# Reviewing an antibody Fv against SR1 protein

The target is SR1 protein, or possibly one domain of it, and the binder is an antibody Fv.

Target sequence: MLTIKCADCKTKIMKYKKIGRGKVLRCYRDRITRLYDYKVEGDELKCGNCGNVIGDIEKKQVDMNQHSFTYSGHKEKK

Starting design: VH: EVQLLESGPGLVKPSQTLSLTCTVSGGSVGDLSYLRSWIRQHPGKGLEWIGYILGSLLEIYNPSLKSRVAMSVDTSKNQFSLTLSSVTAADTAVYYCARVIAKYEKFEIWGQGTLVTVSS VL: DIQMTQSPSSLSASVGDRVTIACRASQSIGDDLNWYQQKPGKAPKLLIYAADNLQSGVPSRFSGSGSGTDFTLTISSVRPEDFATYFCQQYEETPTTFGQGTKVDIK

Structure prediction before any mutation:
């Protein structure tokens, strides 16, 4: 389970169940387990505090902007 | 003024599916600034969170109910809904819908509640 | 799951009394705690969020304090309209959980 934060202001955005090792390139919608301080404008998921664009909302996933967020916690085994 | 109103059958037989609808007035159920939630209150007990949804984008359920519960939004009717399958007497409760601000998980606006009794 | 334990389960107070209600979490929740008031036959109403922040439209006689595992709701001078049951809610961890309630009866 990862906690995803805005890289600009360190505000919590969401919790995500990352399965497997590697970068967080996408957050699949059915593995997002909590929302915190978010904003949705059009197809963009943004930080609710500062407006930094965290990713683009697609049909099954959020395509993550790799420099817009940090994370902490544990990635789950396959 | 935003208001929420629960509707649905007050009596459900064991093993059936409970279905409830929350009608939103004075605001749009499509407003993604808010989560939409169902909460229940068992007789003489505290509150139990069932789940929340963010439009058609995200659904997050209480792990204790996740195998039996589904929620959805109907923007054309300005409603959101709950289904709970395979009910038993333990599912007898007052069911509330609510508007939630995610930042502090504030259950900001509640419906009046509707009693659902599960009985043969 | 994080269990929330309230004390006392009920109390009686006279108009003008100072009332305190306790809520204890089974593990540290920081300040991730809200308080609700529920009157008979009505839905809960949010009073306090993030342990000590007064929700808009709530009278200033209500206040919250605490952090970690121990939290208190205080009514500085009880009024007749404060007859209700009070619930705490933690939101540190999913699922969000509520205390079993404290009933306040006005003498």
């Amino acid at each position: 389970m990862l906690t995803i934060k805005c890289a600009d202001c360190k505000t919590k955005i969401m919790k995500y169940k990352k399965i497997g090792r590697g970068k967080v390139l996408r957050c699949y919608r059915d593995r997002i387990t909590r929302l915190y301080d978010y904003k949705v404008e059009g197809d963009e998921l943004k930080c609710g505090n500062c407006g930094n664009v965290i990713g683009d909302i697609e049909k099954k996933q959020v395509d993550m902007n790799q420099h817009s967020f940090t994370y902490s916690g544990h990635k789950e085994k396959k | 003024e935003v208001q929420l109103l629960e509707s649905g059958p007050g009596l459900v037989k064991p093993s059936q599916t409970l279905s409830l609808t929350c009608t939103v007035s004075g605001g749009s159920v499509g407003d993604l600034s808010y989560l939409r939630s169902w909460i229940r209150q068992h007789p003489g007990k505290g509150l139990e969170w069932i789940g929340y949804i963010l439009g058609s984008l995200l659904e997050i359920y209480n792990p204790s109910l996740k195998s039996r519960v589904a929620m959805s939004v109907d923007t054309s009717k300005n409603q959101f809904s709950l289904t709970l399958s395979s009910v038993t007497a333990a599912d007898t409760a007052v069911y509330y819908c609510a508007r939630v601000i995610a930042k502090y998980e504030k259950f900001e606006i509640w419906g009046q509640g509707t009693l659902v009794t599960v009985s043969s | 799951d994080i269990q929330m334990t309230q004390s006392p389960s009920s109390l009686s107070a006279s108009v003008g009394d100072r009332v305190t209600i306790a809520c204890r979490a089974s593990q540290s929740i920081g300040d991730d705690l809200n308080w609700y008031q529920q009157k008979p036959g009505k839905a809960p109403k949010l009073l306090i969020y993030a342990a000590d922040n007064l929700q808009s439209g709530v009278p200033s006689r209500f206040s919250g304090s605490g952090s970690g595992t121990d939290f208190t709701l205080t009514i500085s001078s009880v009024r007749p309209e404060d007859f209700a049951t009070y619930f705490c809610q933690q939101y540190e961890e999913t699922p969000t959980t509520f205390g079993q309630g404290t009933k306040v009866d006005i003498k």

The site centers on the target's strands and loops from Arg29 to Val40, with Ile57 nearby, and mixes charged and hydrophobic side chains. Binder residues carry H: or L: for the heavy or light chain, while target residues have no prefix. Numbering is sequential along each chain.

At the start, CDR-H1 touches Tyr38 and Val40, and CDR-H2 lies against Arg29, Ile32, Thr33, Leu35, Tyr38 and Ile57. CDR-H3 forms salt bridges with Arg34 and Asp37, and CDR-L3 hydrogen-bonds to Arg34. All structures and outcomes here are computed predictions, plausible but untested by experiment.

## Variant 1

H:Y34V + L:T94H ranks better than the starting design and becomes the running best. In CDR-L3, L:Thr94 only grazes Thr33 and Arg34, whereas histidine rests against Arg34 and hydrogen-bonds to it. CDR-H1 position 34 hardly reaches Tyr38 with either side chain, so the histidine is the likelier contributor, though it is not tested alone.

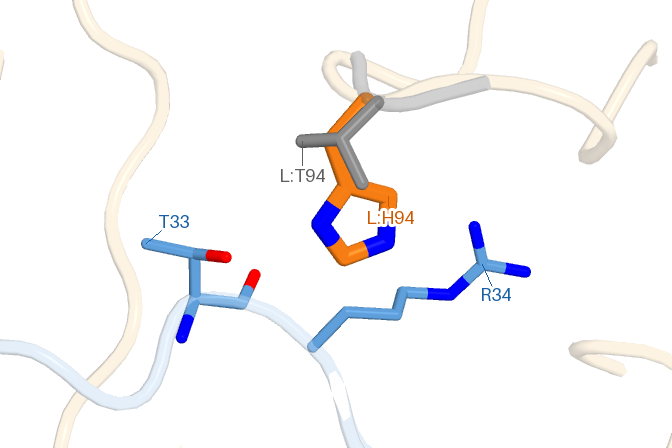
L:T94H beside Thr33 and Arg34, with the old side chain in gray, the new one in orange and target residues in blue. Each close-up shows one of several predicted models, with close polar atoms joined by dashes; the discussion ignores those that don't recur across predictions.

## Variant 2

With H:L58T + H:I60Y + L:Y91W, predicted affinity falls sharply. In CDR-H2, H:Leu58 packs against Arg29, Ile32 and Leu35; threonine trades this for hydrogen bonds to the backbone of the first two, probably a poor exchange on a largely nonpolar patch. H:Tyr60 keeps Thr33 but loses Arg34. L:Trp91 adds packing on Arg34, while L:Glu92 loses its backbone hydrogen bond there.

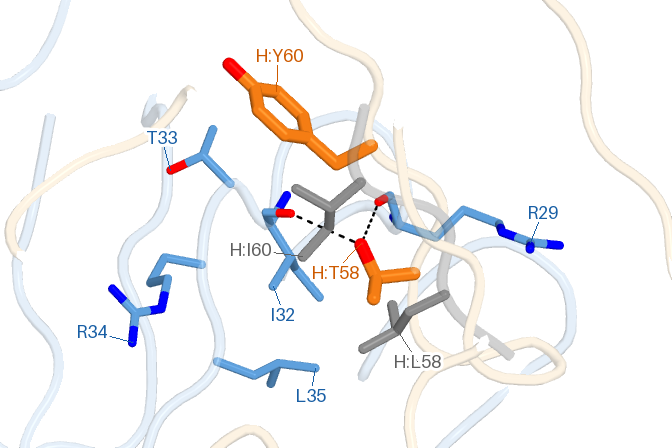
H:L58T and H:I60Y with Arg29, Ile32, Thr33, Arg34 and Leu35.

## Variant 3

H:L54I + H:A102Y + L:E93F is far inferior by the score. The complex cannot be modelled reliably, so its contacts offer no explanation. In the running best, H:Leu54 (CDR-H2) and H:Ala102 (CDR-H3) both sit against Leu35 and Tyr38, while L:Glu93 is peripheral. A tyrosine may simply not fit in the alanine's place.

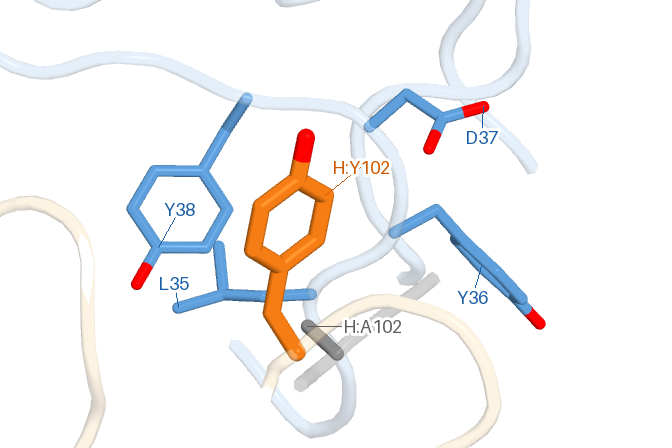
H:A102Y with Leu35, Tyr36, Asp37 and Tyr38.

## Variant 4

H:L32S + H:A102S + H:E105M is expected to reduce affinity greatly. H:Ser32, in CDR-H1, swaps a hydrogen bond with Tyr38 for one to the Val40 backbone, and H:Ser102 bonds to the backbone of Leu35 and Tyr36. Neutral methionine, however, removes the CDR-H3 salt bridge between H:Glu105 and Arg34. The new hydrogen bonds may not repay the lost charge pair and the cost of shedding water from two hydroxyls.

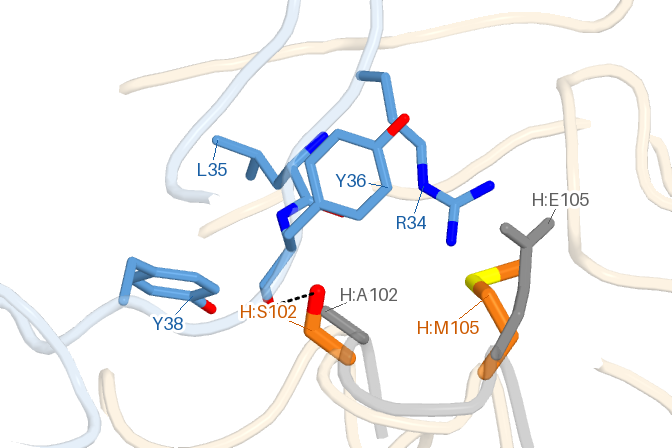
H:A102S and H:E105M with Arg34, Leu35, Tyr36 and Tyr38.

## Variant 5

H:L54F + H:L57T ranks worse. H:Phe54 covers Leu35 and Tyr38 just as leucine does. H:Thr57 still hydrogen-bonds to Arg29 but gives up the packing on Ile57, which suggests that this CDR-H2 position needs a larger, nonpolar side chain.

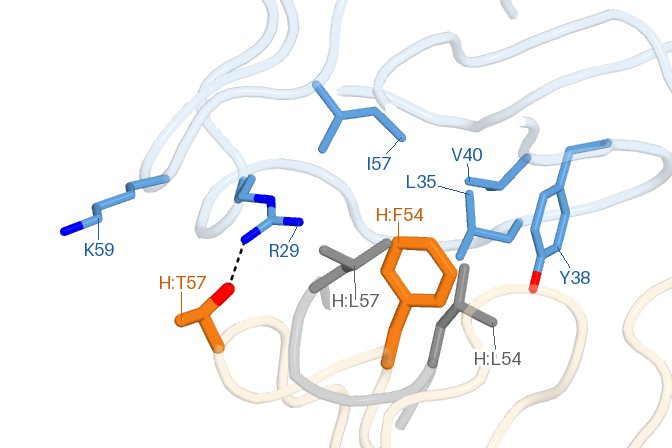
H:L54F and H:L57T with Arg29, Leu35, Tyr38, Val40, Ile57 and Lys59.

## Variant 6

H:L35F + H:L57F + L:Y91G is predicted to bind more tightly and is carried forward. H:Phe57 extends the leucine's packing on Ile57 to Arg29, Ile32, Gln61 and Val62. In CDR-H1, H:Phe35 reaches Leu35 and Tyr38, which leucine only brushes, and replaces H:Leu54 and H:Ala102 on Leu35. L:Gly91 keeps the hydrogen bond to Arg34, since it comes from the backbone. Fuller hydrophobic coverage by the two rings is a plausible reason for the gain.

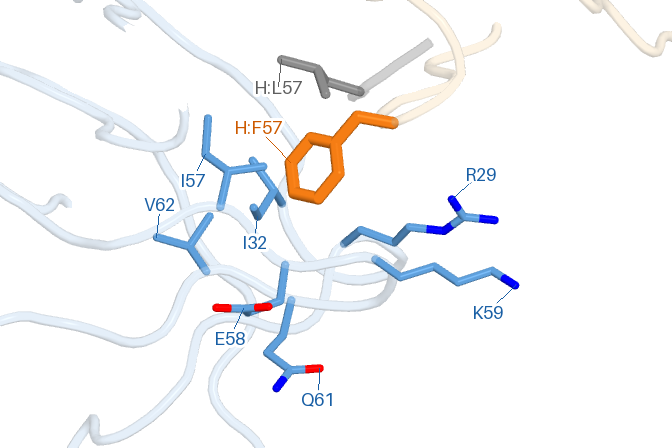
H:L57F with Arg29, Ile32, Ile57, Glu58, Lys59, Gln61 and Val62.

## Variant 7

For H:I60V + L:G91R, predicted affinity falls steeply. H:Val60 still rests on Thr33. L:Arg91 gains a salt bridge with Asp37 and packing on Tyr36, but brings a positive charge close to Arg34, and L:His94 loses its hydrogen bond to the Thr33 backbone. Repulsion may outweigh the added contacts.

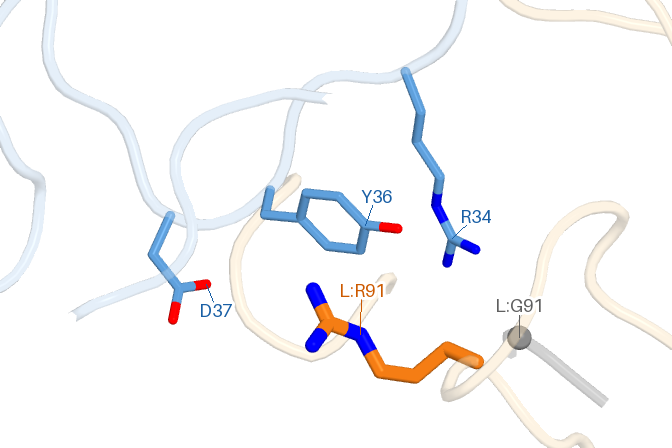
L:G91R with Arg34, Tyr36 and Asp37.

## Variant 8

H:L32Q + H:E105R + L:G91L ranks much worse. H:Gln32 preserves the Tyr38 and Val40 contacts, but H:Arg105 turns the salt bridge with Arg34 into a meeting of like charges. L:Leu91 loses its hydrogen bond to Arg34, and L:His94 no longer packs there. L:Asp32 picks up a salt bridge to that arginine, apparently too little compensation.

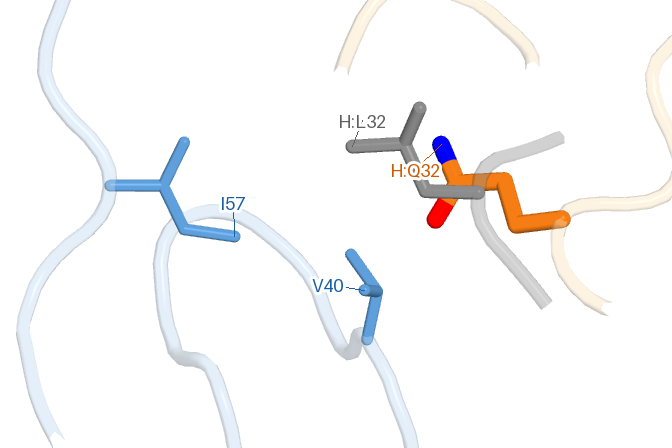
H:L32Q with Val40 and Ile57.

## Variant 9

H:L32A + H:Y52W is predicted to bind far more weakly. Alanine keeps the backbone hydrogen bond to Tyr38 but is too short to cover Val40, while CDR-H2 position 52 makes little contact with either ring. H:Phe57 also slips off Ile32, and L:Glu92 loses its bond to Arg34. These losses seem to outweigh new light-chain salt bridges with Lys12.

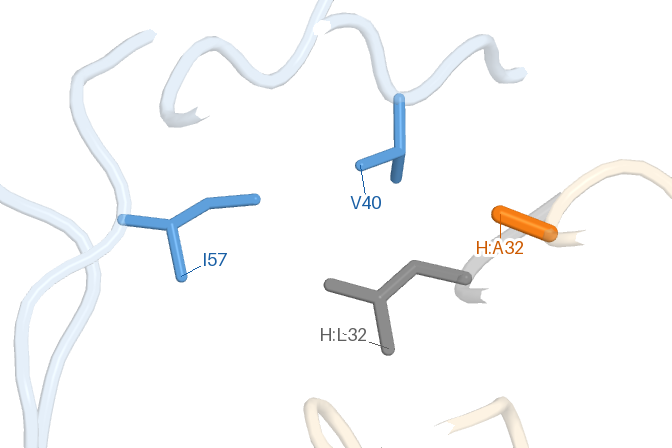
H:L32A with Val40 and Ile57.

## Variant 10

H:L32R + H:F35Y + H:E105Q is greatly inferior by the score. H:Arg32 retains the leucine's contacts and adds a hydrogen bond to the Gly42 backbone. H:Tyr35 bonds to the Leu35 backbone but stops packing on Tyr38. H:Gln105 lies against Arg34 without the charge for a salt bridge, a likely cost shared with variants 4 and 8, although all three also replace H:Leu32.

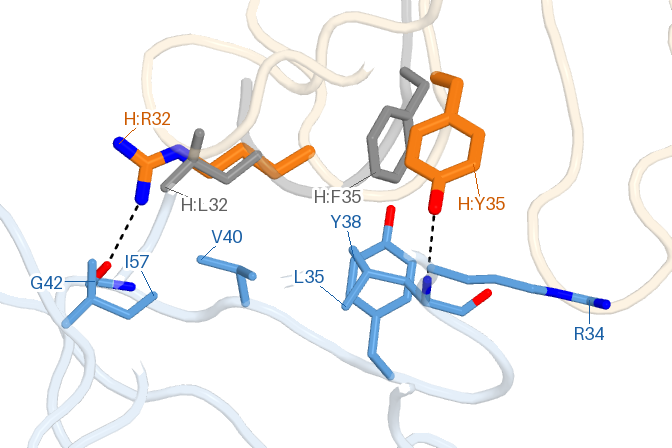
H:L32R and H:F35Y with Arg34, Leu35, Tyr38, Val40, Gly42 and Ile57.

## Variant 11

L:G91Y + L:H94T leaves predicted affinity essentially unchanged, and the running best stands. Both mutations restore starting residues. L:Tyr91 makes the same backbone bond to Arg34, while threonine gives up the histidine's contacts with Thr33 and Arg34. Unless the two effects cancel, neither side chain matters much here, which points to the phenylalanines as the source of the gain in variant 6.

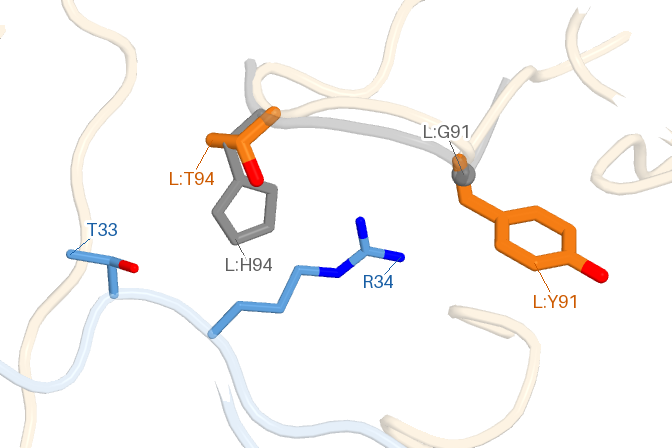
L:H94T and L:G91Y with Thr33 and Arg34.

## Variant 12

H:F57L + H:L58V is expected to reduce affinity. H:Leu57 holds Arg29 and Ile57 but lets go of Ile32, Gln61 and Val62. The shorter H:Val58 leaves Arg29 and scarcely reaches Ile32 and Leu35. Both replacements are hydrophobic, so size and reach appear to matter too.

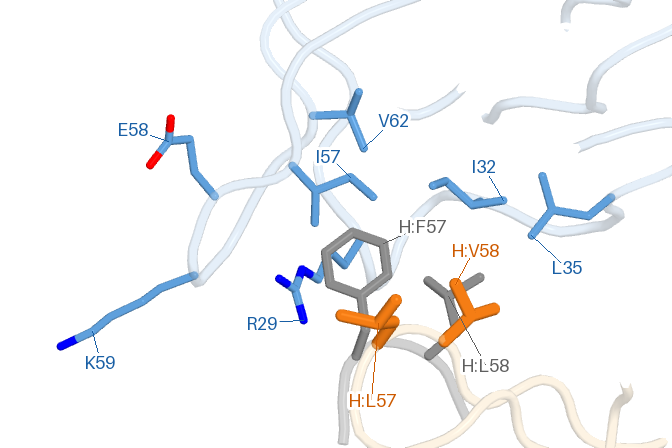
H:F57L and H:L58V with Arg29, Ile32, Leu35, Ile57, Glu58, Lys59 and Val62.

## Variant 13

H:S33E + H:A102G + H:K103E ranks far worse. In CDR-H3, H:Glu103 keeps the backbone pairing with Tyr36, but sets a negative charge beside Asp37 where lysine forms a salt bridge, probably the main penalty. H:Gly102 gives up packing on Tyr38 while gaining a backbone bond to Arg34. In CDR-H1, H:Glu33 bonds to the Val40 backbone in place of Tyr38.

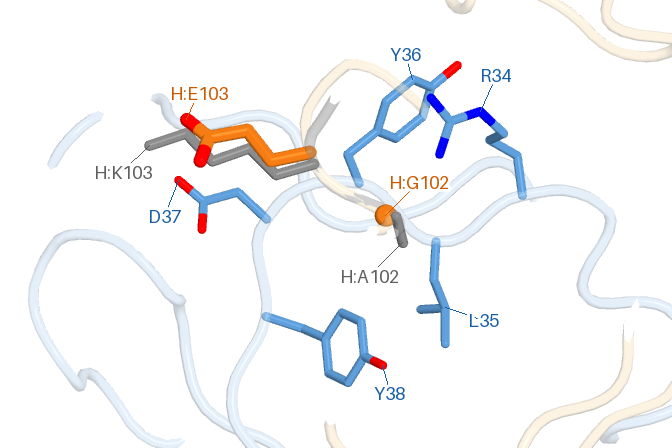
H:K103E and H:A102G with Arg34, Leu35, Tyr36, Asp37 and Tyr38.

## Variant 14

With H:S33D + H:V34Y + L:E93P, predicted affinity rises, and this becomes the running best. H:Asp33 keeps the backbone bond to Tyr38 and adds a salt bridge with Lys39. The restored H:Tyr34 stays peripheral. L:Pro93 makes no lasting contact, but its neighbor L:Glu92 exchanges a backbone bond to Arg34 for salt bridges with Lys15 and Arg34, perhaps because proline constrains the loop. Either set of charge pairs could explain the gain.

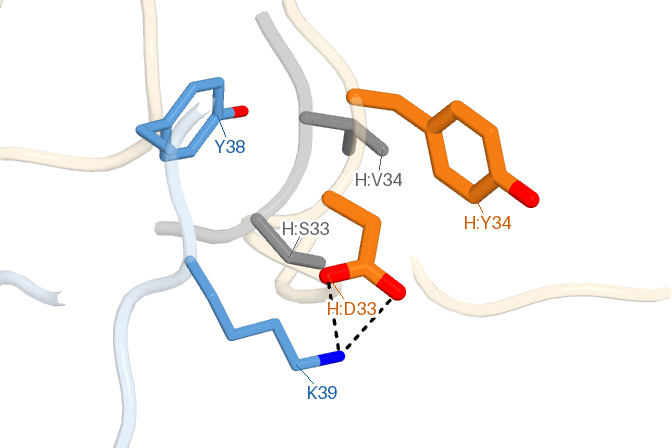
H:S33D and H:V34Y with Tyr38 and Lys39.

## Variant 15

H:D33S + H:L54F + L:G91P is inferior by the score. Serine forfeits the Lys39 salt bridge, consistent with a useful role for aspartate. H:Phe54 adds packing on Leu35 and L:Pro91 keeps the bond to Arg34, but H:Leu58 loses Arg29, and H:Ala102 and H:Glu105 each lose a contact with Arg34. The cost may therefore be shared.

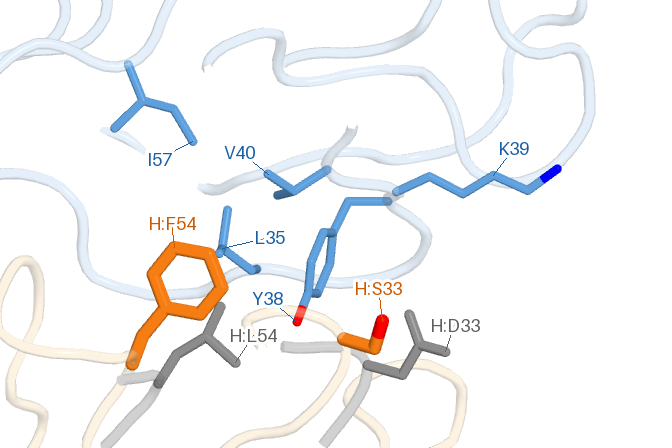
H:L54F and H:D33S with Leu35, Tyr38, Lys39, Val40 and Ile57.

## Variant 16

H:L32I + H:D33E + H:F57Y is expected to reduce affinity markedly, despite three conservative substitutions. H:Ile32 keeps the leucine's contacts, but the longer H:Glu33 loses both the Lys39 salt bridge and the Tyr38 bond. H:Tyr57 gains a backbone bond to Arg29 but loses Val62, and L:Glu92 no longer pairs with Arg34. Precise geometry seems to count as much as side-chain class.

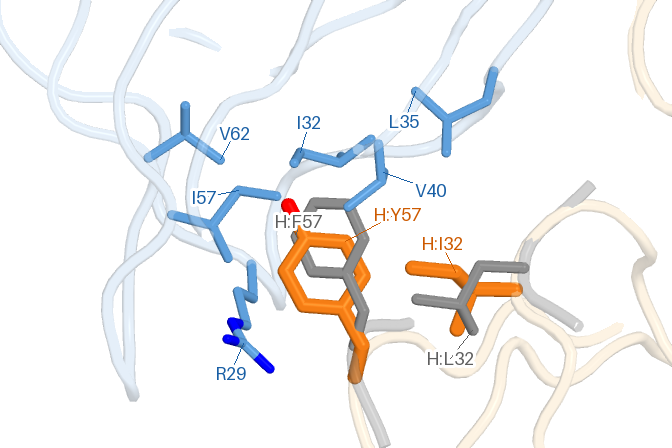
H:F57Y and H:L32I with Arg29, Ile32, Leu35, Val40, Ile57 and Val62.

## The resulting design

Variant 14 is the best overall, ranking far better than the start with a confidently predicted interface. Its net mutations are H:S33D + H:L35F + H:L57F + L:Y91G + L:E93P + L:T94H.

Final design: VH: EVQLLESGPGLVKPSQTLSLTCTVSGGSVGDLDYFRSWIRQHPGKGLEWIGYILGSFLEIYNPSLKSRVAMSVDTSKNQFSLTLSSVTAADTAVYYCARVIAKYEKFEIWGQGTLVTVSS VL: DIQMTQSPSSLSASVGDRVTIACRASQSIGDDLNWYQQKPGKAPKLLIYAADNLQSGVPSRFSGSGSGTDFTLTISSVRPEDFATYFCQQGEPHPTTFGQGTKVDIK

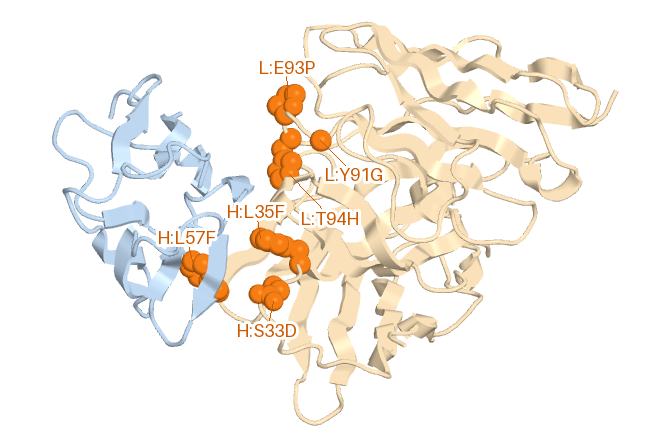
The whole final complex, with the target in pale blue, the binder in pale orange and side chains that differ from the start as orange spheres.

## What this target wants

Every variant combines mutations, so preferences at single positions are inferences. The predictions favor broad hydrophobic coverage by the heavy chain: H:Phe57 on Arg29, Ile57 and Val62, H:Leu58 on Arg29, Ile32 and Leu35, and H:Phe35 on Leu35 and Tyr38. They also favor keeping H:Leu32 on Val40, H:Ile60 on Thr33, and H:Leu54 and the small H:Ala102 on Tyr38.

Around this packing they favor matched charges: H:Glu105 for Arg34, H:Lys103 for Asp37, the short H:Asp33 for Lys39, and L:Glu92, next to L:Pro93, for Lys15 and Arg34. Light-chain positions 91 and 94 look less demanding, as the Gly/His and Tyr/Thr pairs rank alike.

The predictions argue against positive charge near Arg34, negative charge near Asp37, neutralizing H:Glu105, and shrinking the CDR-H2 hydrophobic side chains. Variants that trade nonpolar packing or a salt bridge for extra hydrogen bonds generally rank worse.